The target is an ABC transporter substrate-binding protein from Pseudomonas aeruginosa.

Target sequence: MVAQELDNEIVEKCPHQGIVRNVLYSIYGEQDGRKKLIGDQYSLTQAESVVRYLSFGGGYNRCWEIRKTHLPITTWNSLYEKFSTKMPVRLPSVLVSLFWCNEHGAVGFRLHNTPWTDECLEILEMTSATLREQQLAFGLDEHLVDLLHLAGQADIRFLVLDPFAPTLKGLPLYDD

Starting minibinder sequence: SIPEKVERVMKKARRVLNSDASDAEIKSAMQDATELVQEIKRAGGDEDVIIALLKAWSYLRKRL

Every structure and binding outcome here is a computed prediction, and nothing has been measured.

## Candidate 1

The binder replacement D48->M removes an aspartate that forms a salt bridge with target R90. Predicted effect: neutral for binding, so the starting design remains the parent. The methionine rests against target R90 and P92, and this packing may offset the lost charge pair.

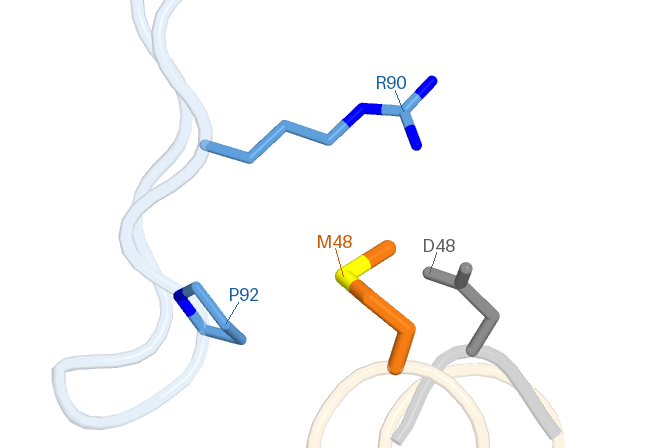
D48->M, with the old side chain gray, the new one orange, and target R90 and P92 blue. Only one of the repeated predictions is pictured each time, with dashes for its possible hydrogen bonds; the description keeps to bonds found in a majority of the models.

## Candidate 2

The binder is altered by L17->V, K55->F and K62->H. L17 has no steady target contact, K55 lies near target R110, and K62 hydrogen-bonds to target N61 close to R157. The modelled grip loosens, and the parent stays. The candidate cannot be placed reliably on the target, so no contacts reveal which replacement is responsible.

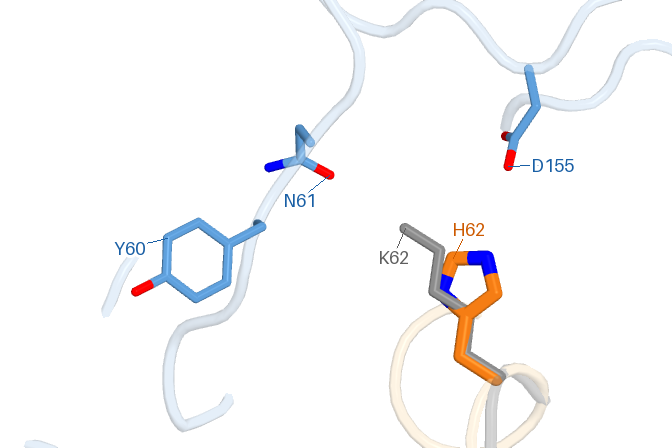
K62->H, overlaid on the parent's pose, with target Y60, N61 and D155.

## Candidate 3

Binder E47, in helix 3, lies against target P92 and S93. Were the binder to take on E47->W, the expected result would be a large improvement in binding, and this candidate becomes the parent. Tryptophan keeps both contacts and reaches target L124, probably because its broad ring covers this largely nonpolar patch better than a charged side chain can. Binder Q38 also gains a hydrogen bond to the backbone of target E122, and binder K41 settles against target L124.

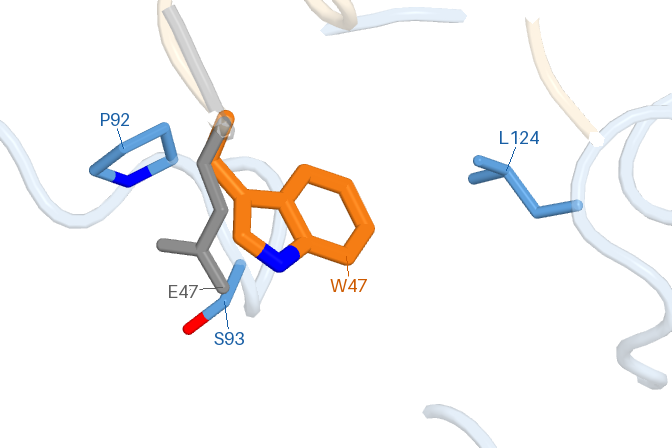
E47->W with target P92, S93 and L124.

## Candidate 4

This candidate combines A33->I and Q38->R in helix 2 with K55->E in helix 3. A33 makes no steady contact, Q38 hydrogen-bonds to the backbone of target E122 and I123 and touches E125, and K55 faces the like charge of target R110. Predicted effect: favorable for binding, and all three are carried forward.

Binder E55 forms salt bridges with target R110 and R157. Binder R38 keeps the glutamine's contacts, I33 grazes target I123, and binder K41 loses its packing against target L124. Turning repulsion into attraction at position 55 is the likeliest explanation, though that replacement is not tested alone.

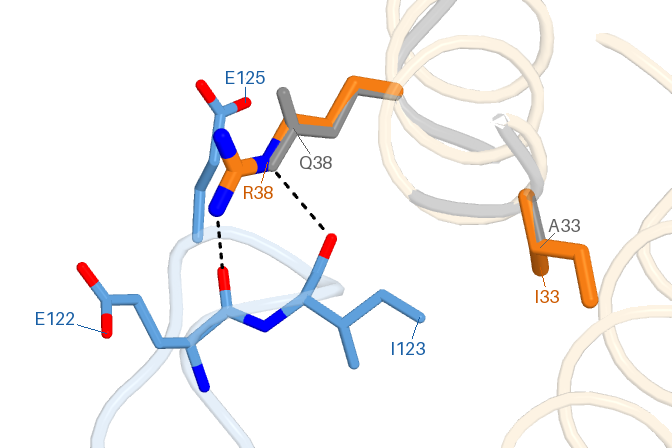
Q38->R and A33->I with target E122, I123 and E125.

## Candidate 5

The binder is altered by S58->N, at a helix 3 serine that hydrogen-bonds to target R157. Its predicted grip is about the same, and the parent stays. Asparagine bonds to target N113 instead, apparently an even trade, while binder R38 adds packing against target I123.

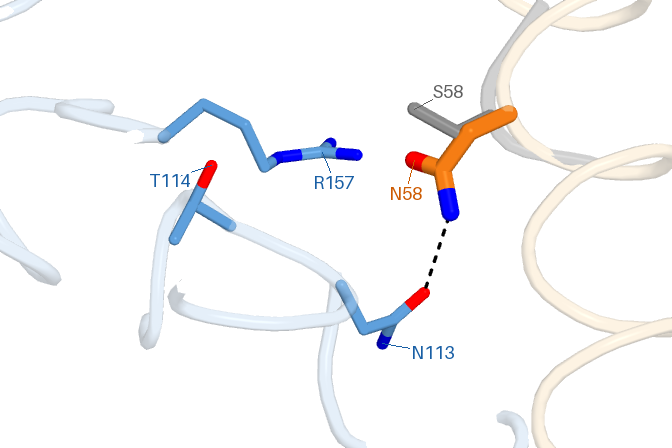
S58->N with target N113, T114 and R157.

## Candidate 6

Binder W47 covers target P92, S93 and L124. With W47->F, the computed result would be a loss of binding, so tryptophan stays. Phenylalanine touches the same residues, so the contacts alone do not explain the loss; its smaller ring may cover them less fully.

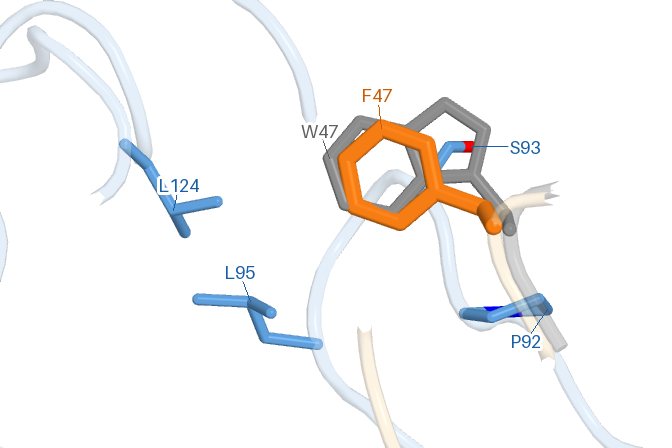
W47->F with target P92, S93, L95 and L124.

## Candidate 7

W47->P, E55->H and S58->N change the ring on target P92, S93 and L124, the bridges to target R110 and R157, and the hydrogen bond to R157. Predicted effect: unfavorable for binding, and none is kept.

Proline touches only target P92, which binder D48 now also meets. Histidine just brushes target R110, and asparagine bonds to target N113. Since S58->N alone is neutral, the lost packing and salt bridges are the likelier causes.

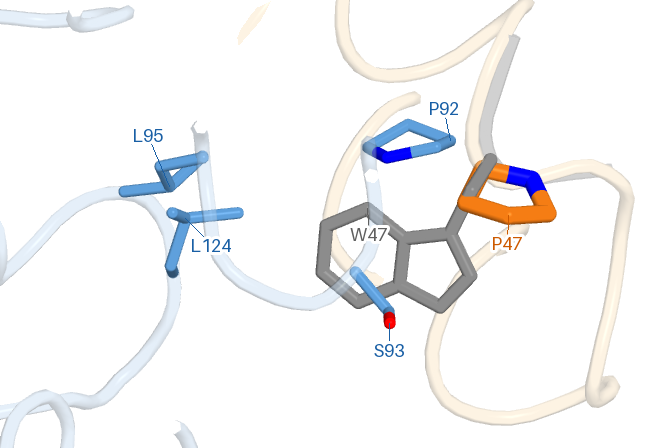
W47->P with target P92, S93, L95 and L124.

## Candidate 8

The binder is altered by W47->H, replacing the ring that spans target P92, S93 and L124. Its modelled grip loosens greatly, and the parent stays. Histidine retains P92 and S93 but misses L124, suggesting that a smaller, more polar ring suits this patch poorly.

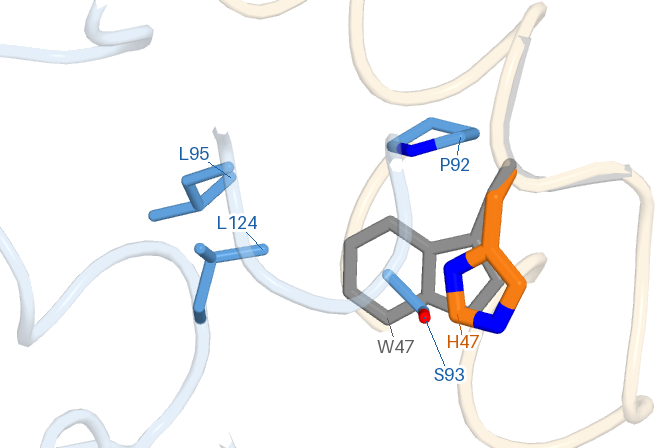
W47->H with target P92, S93, L95 and L124.

## Candidate 9

W47->T puts a short, branched residue where tryptophan meets target P92, S93 and L124. Were the binder to adopt it, a large loss of binding would be expected, so it is dropped. Threonine reaches only P92, probably leaving much of the patch uncovered. A new contact between binder R61 and target P115 does not compensate.

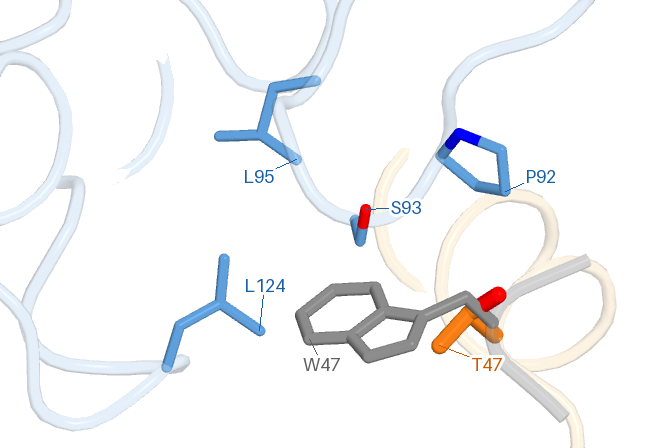
W47->T with target P92, S93, L95 and L124.

## Candidate 10

Y59->Q replaces a helix 3 tyrosine that only skims target G58 and N61. Predicted effect: favorable for binding, making this the new parent. Glutamine has no steady target contact, so the contacts do not explain the gain.

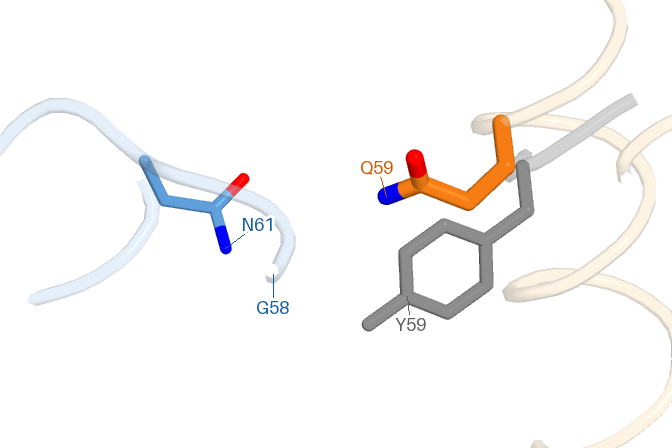
Y59->Q with target G58 and N61.

## Candidate 11

The binder is altered by E55->S, S58->W and L64->E. E55 pairs with target R110 and R157, binder S58 bonds to that same R157, and the binder's terminal L64 has no steady partner. The computed grip loosens, and the parent stays.

Tryptophan lies against target N113 and R157 and bonds to the backbone of T114, but neither the serine nor the new glutamate engages the target. Binder K62 also leaves target N61 and R157. The lost salt bridges plausibly outweigh the added packing.

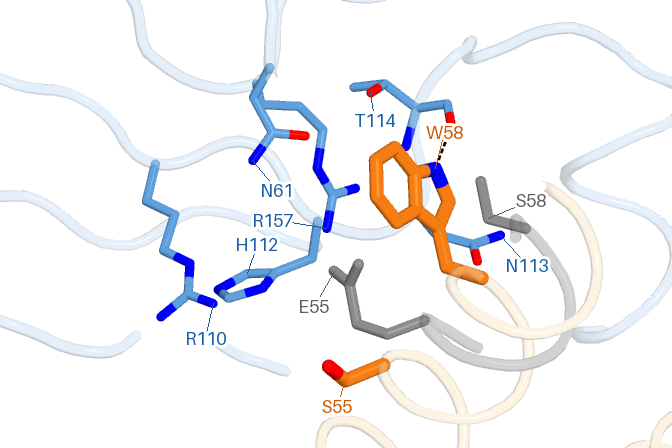
S58->W and E55->S with target N61, R110, H112, N113, T114 and R157.

## Candidate 12

W47->E restores the starting residue in place of the ring on target P92, S93 and L124. Were the binder to revert, the predicted result would be weaker binding, so tryptophan is retained. Glutamate keeps P92 and S93 but loses L124, again suggesting that nonpolar coverage matters.

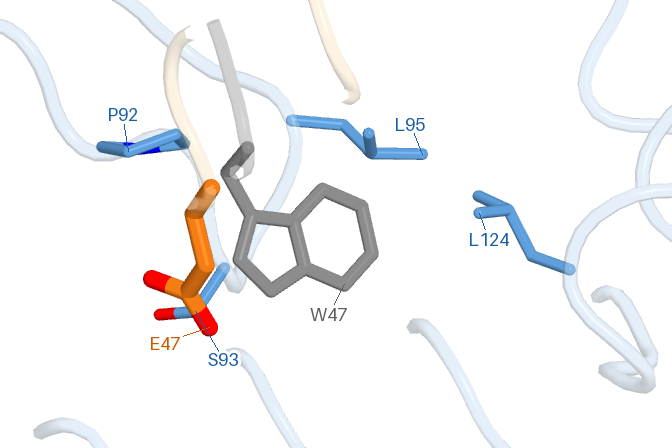
W47->E with target P92, S93, L95 and L124.

## Candidate 13

R42->M, D48->A and E55->D each replace a salt-bridging residue, paired respectively with target E125, R90, and both R110 and R157. Predicted effect: strongly unfavorable for binding, and none is kept.

Methionine has no steady contact, alanine scarcely reaches target P92, and the shorter aspartate bridges only to target R110. The combined loss of charge pairs is the probable cause, though their shares cannot be separated.

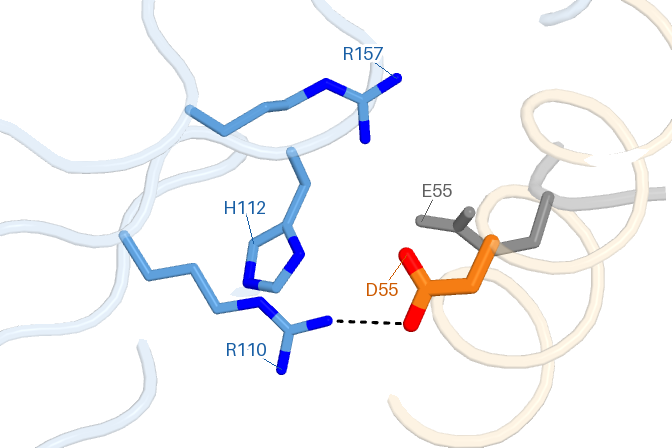
E55->D with target R110, H112 and R157.

## Candidate 14

The binder is altered by L64->E alone, at a chain end with no steady target contact. Its modelled grip holds about as it was, and the parent stays. Glutamate finds no partner either, suggesting that the loss in candidate 11 comes from the other replacements.

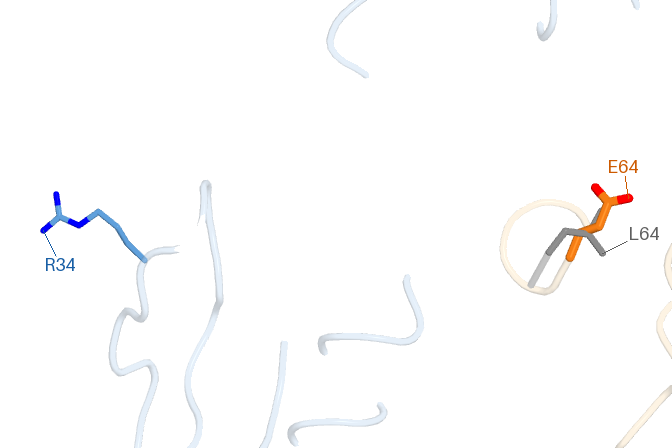
L64->E with target R34.

## Candidate 15

Here K41->M, W47->Y and W57->M come together. The lysine hydrogen-bonds to the backbone of target L124, binder W47 covers target P92, S93 and L124, and binder W57 rests on target I123. Taking on all three would bring a large predicted loss of binding, so none is kept.

Binder M41 touches target L124 but cannot donate the hydrogen bond, tyrosine misses that leucine, and binder M57 still meets target I123. Binder R61 gains hydrogen bonds to target N113 and the C120 backbone. The losses at positions 41 and 47 may dominate, but neither is isolated.

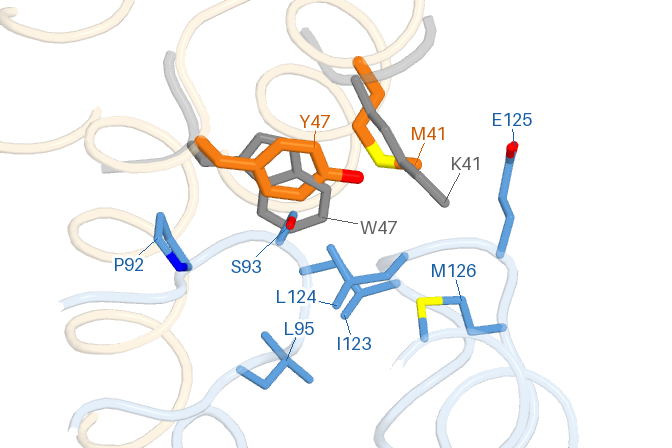
W47->Y and K41->M with target P92, S93, L95 and I123 through M126.

## Candidate 16

R63->Q replaces an arginine at the end of helix 3 that has no steady target contact. Predicted effect: neutral for binding, leaving the parent unchanged. Glutamine makes no lasting contact either, as expected for a position outside the interface.

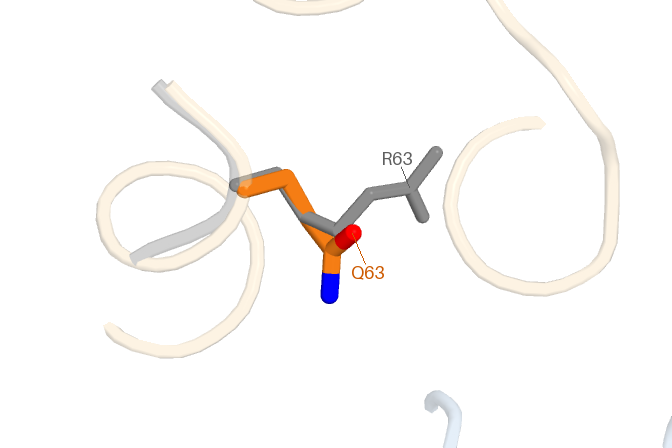
R63->Q, with no target residue near enough to draw.

## Candidate 17

The binder is altered by I50->F, L54->R and R63->T, all in helix 3. I50 lightly touches target L124, binder L54 sits against target N113, I123 and L124, and binder R63 has no steady partner. The predicted grip loosens sharply, and the parent stays.

No dependable bound arrangement emerges, so the new contacts are unknown. Forcing a charge into the leucine's largely nonpolar site is a plausible cause, and the bulkier phenylalanine could add crowding.

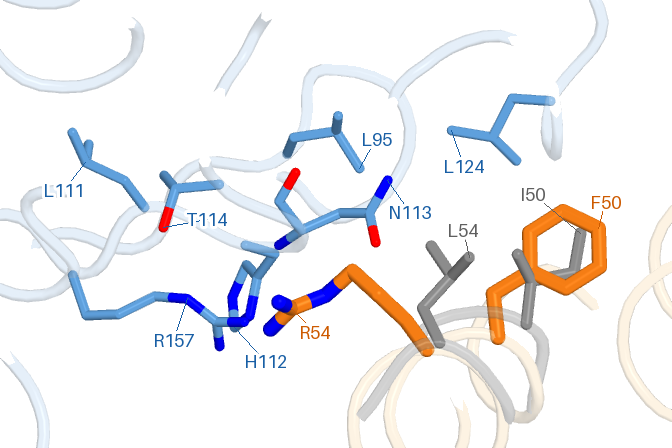
L54->R and I50->F, overlaid on the parent's pose, with target residues including L95, H112, N113 and L124.

## Candidate 18

W47->T returns, now in the parent carrying Q59, where tryptophan still covers target P92, S93 and L124. Were the binder to accept it, the computed result would again be a large loss of binding, so it is dropped. Threonine touches only P92 and seems too short for the patch, even though binder W57 gains contact with target C120.

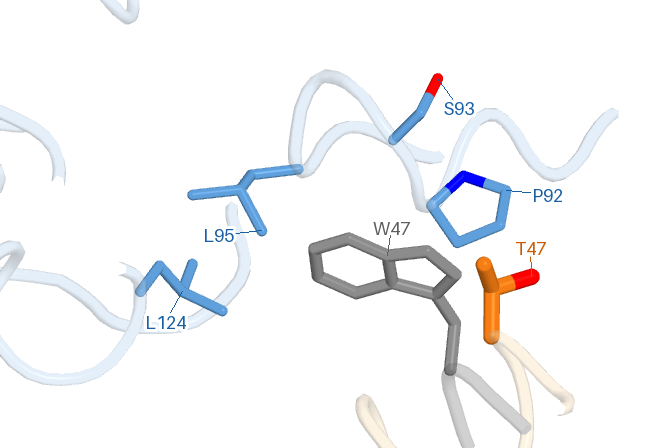
W47->T with target P92, S93, L95 and L124.

## Candidate 19

R63->L puts a nonpolar residue in place of an arginine with no steady target partner. Predicted effect: neutral for binding, and the parent stays. Leucine also remains unengaged, which probably explains the tolerance.

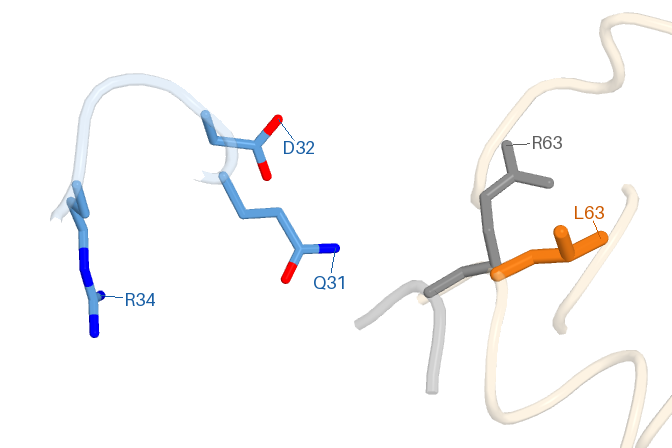
R63->L with target Q31, D32 and R34.

## What the predictions favor

The best design is candidate 10, which carries A33->I, Q38->R, E47->W, K55->E and Y59->Q and is predicted to bind far better than the start.

Final sequence: SIPEKVERVMKKARRVLNSDASDAEIKSAMQDITELVREIKRAGGDWDVIIALLEAWSQLRKRL

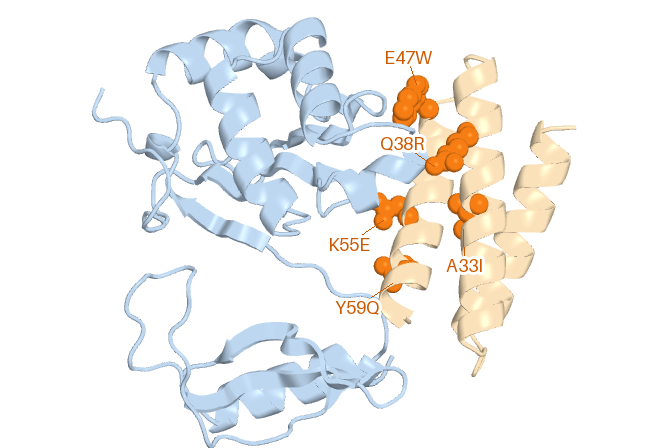
The final complex, with the target pale blue, the binder pale orange, and side chains that differ from the start as orange spheres.

The predictions favor a nonpolar core on binder helices 2 and 3. Tryptophan is the best residue tried at position 47, spanning target P92, S93 and L124. Binder T34, V37, L54 and W57 gather around target I123, while binder I51 meets target P92 and H112.

Around that core, they favor complementary polar groups. Glutamate at binder position 55 reaches both target R110 and R157, binder R42 pairs with target E125, and binder R38 and K41 donate hydrogen bonds to the target backbone. Position 48 accepts aspartate or methionine, 58 accepts serine or asparagine, and 59 does better with glutamine than tyrosine. Positions 63 and 64 tolerate the single replacements tried.

The clearest thing to avoid is a smaller residue at 47. Less certainly, because the evidence comes from combined replacements, the predictions also disfavor placing a charge at 54, shortening or neutralizing E55, and giving up the polar contacts at 41 and 42.